# Editing a nanobody against an IPExxxVDY family protein

We start with a 114-residue nanobody, modelled against an IPExxxVDY family protein, or possibly one domain of it. Every structure and binding outcome here comes from a prediction model, not from measurement.

The target: MIGKLKQRSIEKIYNKTIDKKVNKNHNLNKVQKVLILLDNESLENVMIANLVNVLSFKKESIDVLVYKEFLKKEDISPLFFTKKDIGLNASLKSDNLKNFVRNDYDLLINYIKTPNLYTNMITLLSKANLKAGFADIDDRLYDIVVADEGLNEAVLNKELKKYLTILNKI

The starting nanobody: QVQLVESGGGLVQAGGSLRLSCAASGSAIRKYAIGWYRQAPGKQRELVAAILLRASSFYADSVKGRFTLSRDNAKNTVYLQMNSLKPEDTAVYYCNVISSPDYWGQGTQVTVSS

Numbering is sequential along each chain, not by an antibody scheme. The nanobody leads with CDR2, where Leu52, Leu53, Arg54 and Ser56 gather around target Asp143, and Phe58 lies against target Leu130, Leu167 and Lys169. From CDR3, Ile98 and Ser99 rest on the target helix carrying Tyr163.

## Leu53 to Ile

Our first mutant, Leu53 to Ile, ranks far worse than the start. Leucine forms a backbone hydrogen bond with target Asp143 and lies against target Val145; with isoleucine, the model finds no convincing pose. Branching closer to the backbone may crowd that pairing.

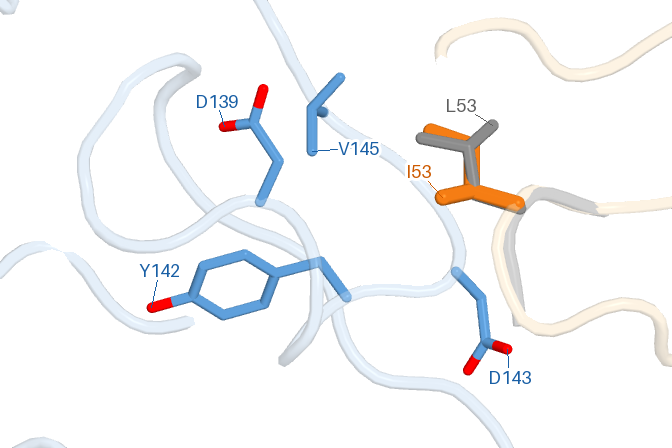
Leu53 to Ile near target Asp143 and Val145, with the old side chain gray, the new one orange and target residues blue. Throughout, dashed lines are the polar contacts of just the one model drawn; the discussion ignores those that don't recur across predictions.

## Arg54 to His, Ser57 to Thr, Tyr59 to Ser

With Arg54 to His, Ser57 to Thr and Tyr59 to Ser, predicted affinity decreases sharply. No reliable pose remains. Arg54 supplied a salt bridge to target Asp143, while Tyr59 leaned on target His26 and Ser57 grazed it. Shorter, mostly neutral histidine is an unlikely substitute in that bridge, though any of these edits could matter.

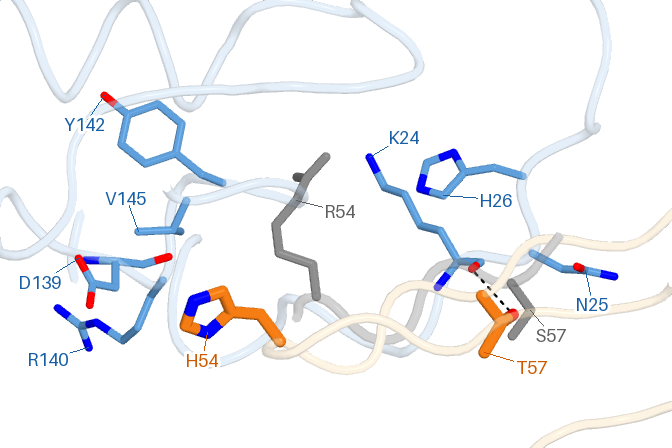
Arg54 to His and Ser57 to Thr, with target His26, Arg140 and Tyr142.

## Leu52 to Met, Leu53 to Asp

Leu52 to Met with Leu53 to Asp gives a much poorer predicted binder. The leucines covered target Asp143, Val145 and Leu167, and now the placement is uncertain. Aspartate beside the target's own Asp143 could be repelled.

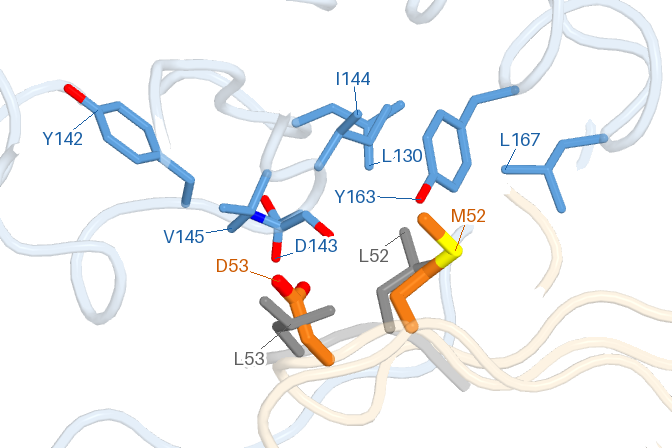
Leu52 to Met and Leu53 to Asp, with target Asp143, Val145 and Leu167.

## Ser56 to Val, Ser57 to Thr, Pro101 to Glu

The mutant with Ser56 to Val, Ser57 to Thr and Pro101 to Glu ranks better, and becomes the best design so far. Position 56 trades a hydrogen bond to target Asp143 for contact with target His26. Thr57 pairs its backbone with target Lys24 and His26 and hydrogen-bonds to target Asn25, while Glu101 reaches target Ile166. Binder Tyr59 and Lys64 lose their contacts. A firmer hold on the target loop may help, but the credit is shared.

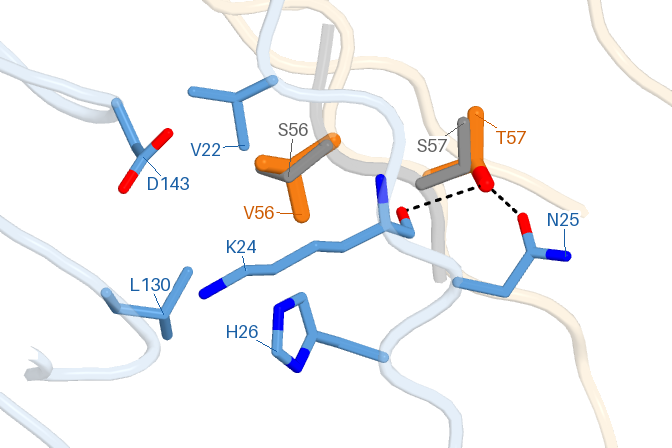
Ser56 to Val and Ser57 to Thr, with target Lys24, Asn25, His26 and Asp143.

## Leu52 to Trp, Thr57 to His

Leu52 to Trp plus Thr57 to His scores far below the best design so far. The model cannot place it with confidence. Tryptophan may overfill leucine's space by target Asp143 and Leu167, or histidine may disturb the new loop pairing.

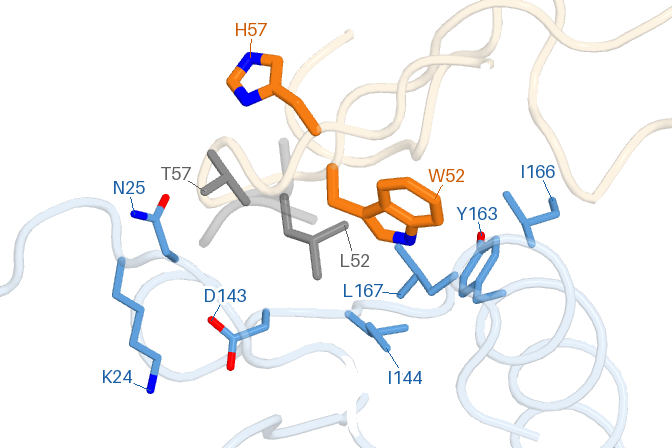
Leu52 to Trp and Thr57 to His, with target Lys24, Asn25, Asp143 and Leu167.

## Val56 to Thr, Ser99 to Gly

Val56 to Thr with Ser99 to Gly is less likely to bind, by the model. Thr56 stays on target His26 and restores a hydrogen bond to target Asp143. Gly99 leaves target Tyr163 and only brushes target Lys162 and Ile166. The added hydrogen bond does not guarantee a gain, and we keep neither edit.

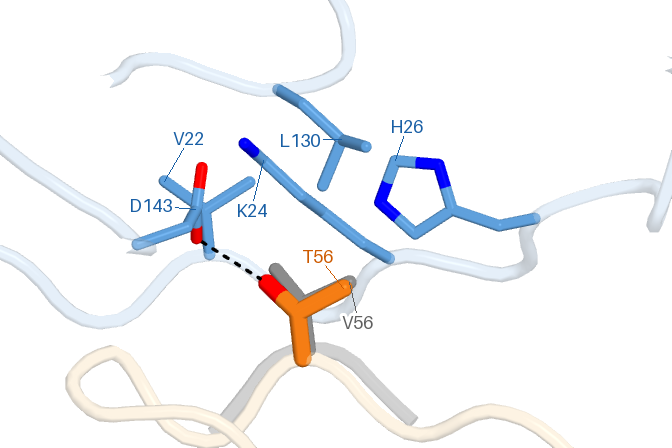
Val56 to Thr, with target His26 and Asp143.

## Ala33 to Ile, Phe58 to Thr

Predicted affinity increases with Ala33 to Ile and Phe58 to Thr, so we carry both forward. Alanine scarcely reached target Tyr163; isoleucine settles against it and target Ile144, which Leu53 now touches too. Thr58 gives up the ring's broad contacts but hydrogen-bonds to target Lys169. Filling a hydrophobic gap and giving lysine a polar partner could both contribute.

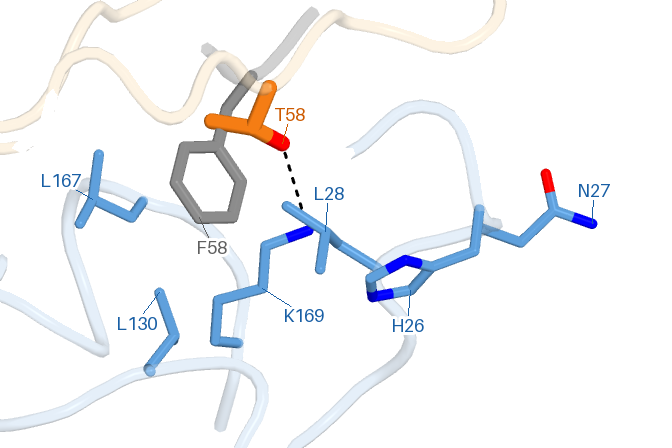
Phe58 to Thr, with target His26, Leu130, Leu167 and Lys169.

## Leu53 to Thr, Tyr59 to Gln

Leu53 to Thr and Tyr59 to Gln together rank far worse than the best design so far. Thr53 hydrogen-bonds to the backbone of target Tyr142 and Asp143, but loses leucine's backbone pairing and its contact with target Ile144 and Val145. Neither residue at 59 holds a steady contact, so position 53 is the likelier cause.

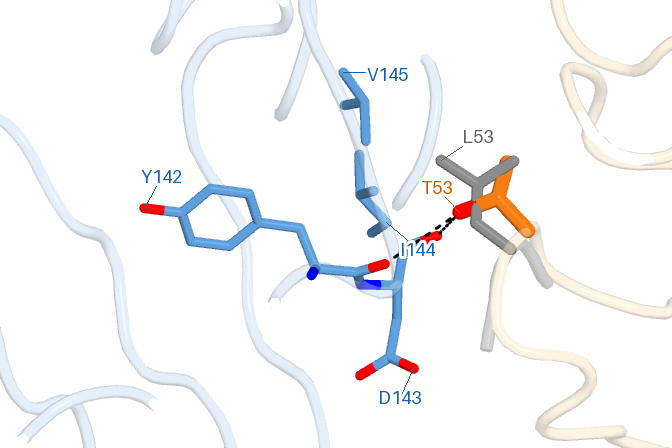
Leu53 to Thr, with target Tyr142, Asp143, Ile144 and Val145.

## Ile29 to Leu, Ile33 to Ala, Leu53 to Pro

Combining Ile29 to Leu, Ile33 to Ala and Leu53 to Pro makes a far poorer predicted binder. No trustworthy pose emerges. Ile29 had no stable contact, but alanine presumably reopens the gap by target Ile144 and Tyr163, and proline has no backbone NH to donate a hydrogen bond.

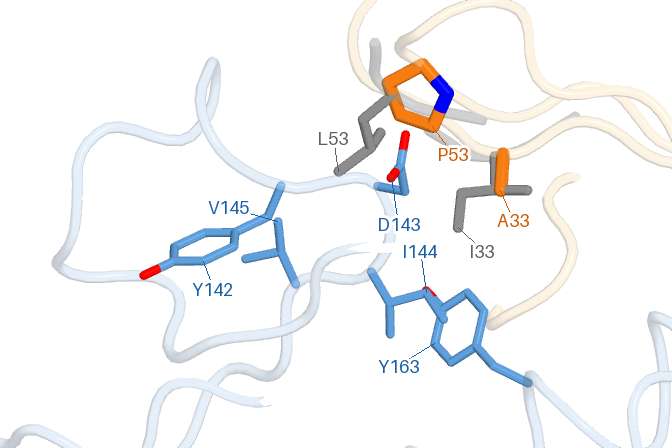
Leu53 to Pro and Ile33 to Ala, with target Asp143, Ile144 and Tyr163.

## Ile33 to Asn, Leu52 to His, Ile98 to Met

For Ile33 to Asn, Leu52 to His and Ile98 to Met, predicted affinity decreases steeply. The pose is unresolved. The original side chains cover target Ile144, Tyr163, Ile166 and Leu167, a largely hydrophobic surface that probably suits asparagine and histidine poorly.

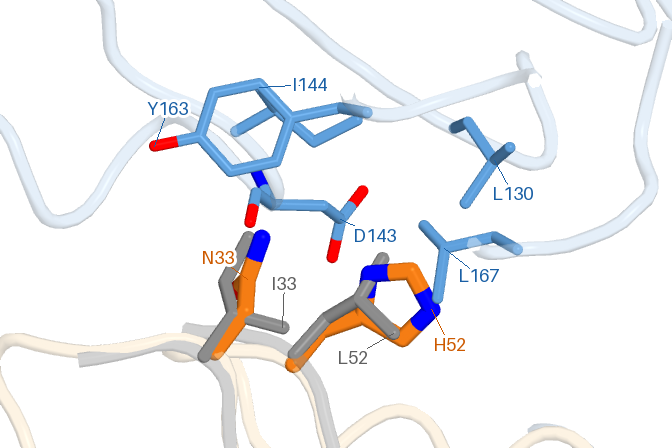
Ile33 to Asn and Leu52 to His, laid onto the earlier design's pose, with target Ile144, Tyr163 and Leu167.

## Leu53 to Pro, Ala55 to Phe, Ile98 to Leu

A mutant carrying Leu53 to Pro, Ala55 to Phe and Ile98 to Leu scores below the best design so far. This time proline keeps a pose, touching target Asp143 without the backbone bond or contact with target Ile144 and Val145. Leu98 shifts from target Tyr163 toward Leu167. Phe55 finds target Lys21, which apparently does not offset the losses.

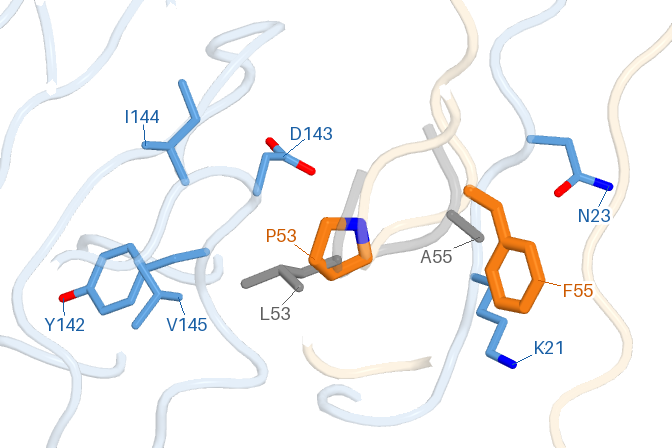
Leu53 to Pro and Ala55 to Phe, with target Lys21, Asp143 and Val145.

## Arg54 to Ile

Arg54 to Ile alone is much less likely to bind, by the model. Arginine lay along target Lys131 and Tyr142 and bridged to Asp143; without it, no dependable pose appears. Its reach and charge seem worth the nearby positive charge of target Lys131.

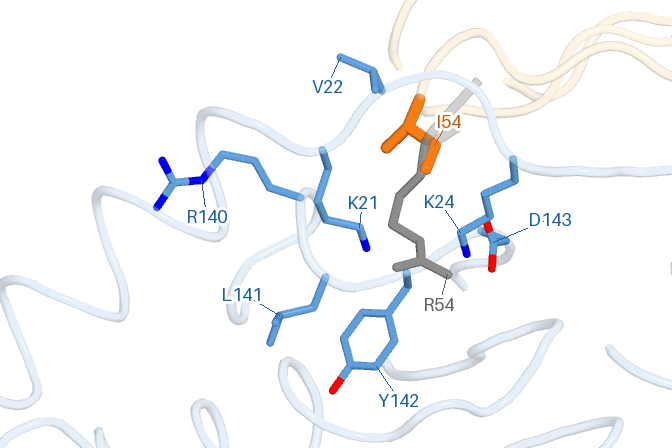
Arg54 to Ile, with target Arg140, Tyr142 and Asp143.

## Arg54 to Leu, Val56 to Pro, Ile98 to Thr

Arg54 to Leu, Val56 to Pro and Ile98 to Thr rank far worse as a set. Again the model settles on no pose. Losing the salt bridge could be enough, but the edits also alter Val56, by now against target Leu28, and Ile98, against target Tyr163 and Ile166.

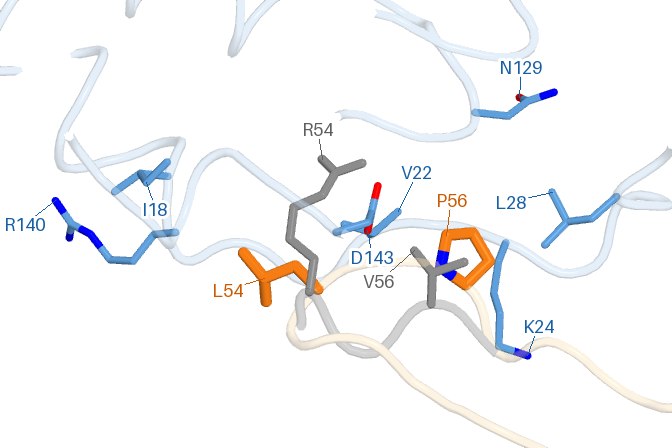
Arg54 to Leu and Val56 to Pro, laid onto the earlier design's pose, with target Leu28 and Asp143.

## Ser99 to Gly

On its own, Ser99 to Gly gives a better predicted binder, and we keep it. Serine hydrogen-bonded to target Tyr163; glycine instead uses its backbone to bond with target Lys162, perhaps because it bends more freely. The earlier loss with this edit may reflect the accompanying Thr56, or the different residues then at 33 and 58.

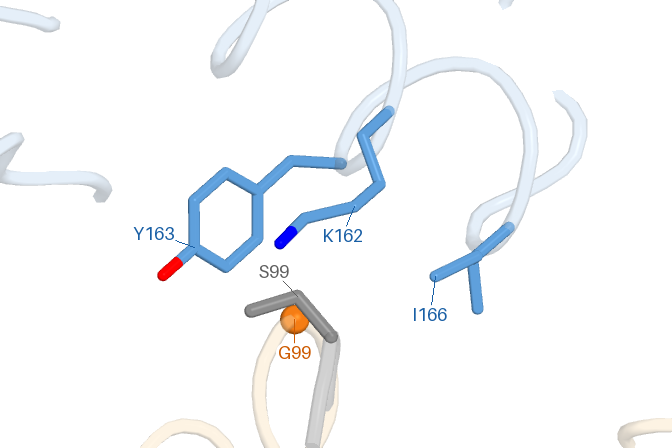
Ser99 to Gly, with target Lys162, Tyr163 and Ile166.

## Ile33 to Tyr, Leu52 to Tyr, Val56 to Asp

Ile33 to Tyr, Leu52 to Tyr and Val56 to Asp score far below the best design so far. The model offers no credible placement. The rings may crowd each other around target Ile144, and aspartate is an awkward replacement for valine against target Leu28.

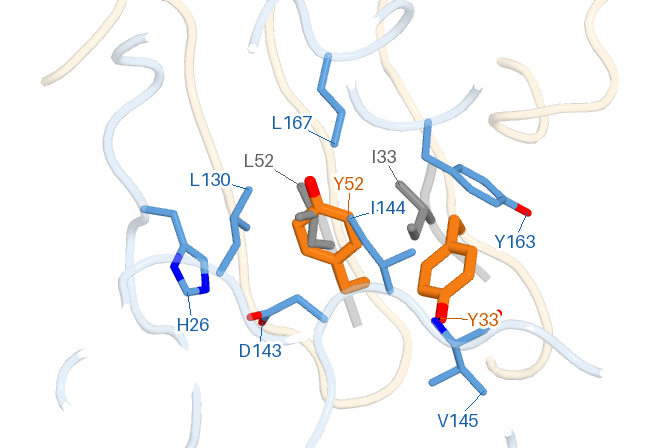
Leu52 to Tyr and Ile33 to Tyr, with target Ile144, Tyr163 and Leu167.

## Leu53 to Tyr, Gly99 to Ile

With Leu53 to Tyr and Gly99 to Ile, predicted affinity decreases greatly. The pose is again in doubt. Added bulk could disrupt either backbone bond, from position 53 to target Asp143 or from 99 to target Lys162.

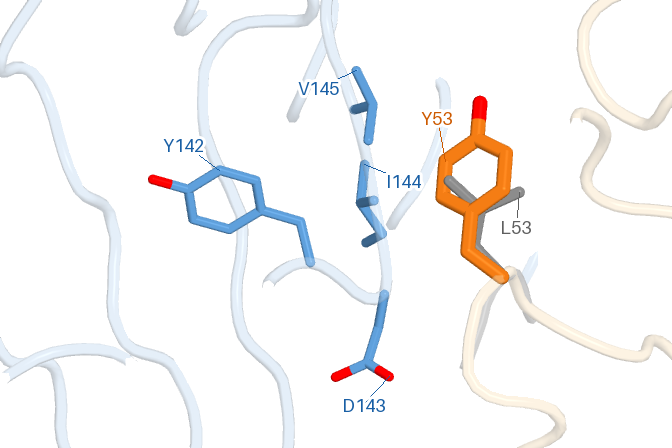
Leu53 to Tyr, with target Asp143, Ile144 and Val145.

## What this target wants

The best design overall ranks far better than the start and has a confidently predicted interface. It carries Ile33, Val56, Thr57, Thr58, Gly99 and Glu101.

Its sequence: QVQLVESGGGLVQAGGSLRLSCAASGSAIRKYIIGWYRQAPGKQRELVAAILLRAVTTYADSVKGRFTLSRDNAKNTVYLQMNSLKPEDTAVYYCNVIGSEDYWGQGTQVTVSS

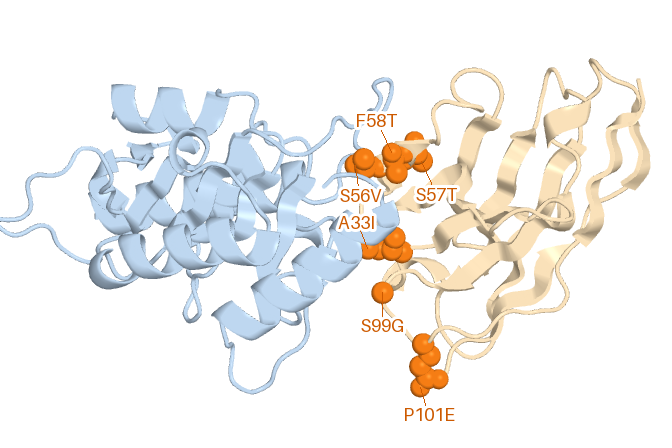
The whole final complex, with the target pale blue, the binder pale orange and side chains that differ from the start as orange spheres.

The predictions favor an intact binder core of Leu52, Leu53 and Arg54 around target Asp143, supplying hydrophobic contact, backbone pairing and a salt bridge. Even isoleucine fails to stand in at 53 or 54. Leu52 was only changed alongside other residues, so its case is less direct.

Around that core, they favor aliphatic side chains at binder positions 33 and 98 against target Ile144, Tyr163 and Ile166, valine at 56, a small hydrogen-bonding residue at 58 for target Lys169, and glycine at 99 in this setting. Thr57 and Glu101 show no steady contact in the final complex, so their value is uncertain. The predictions argue against removing the charge at 54, reshaping Leu53, or putting polar or bulky aromatic side chains at 33 and 52.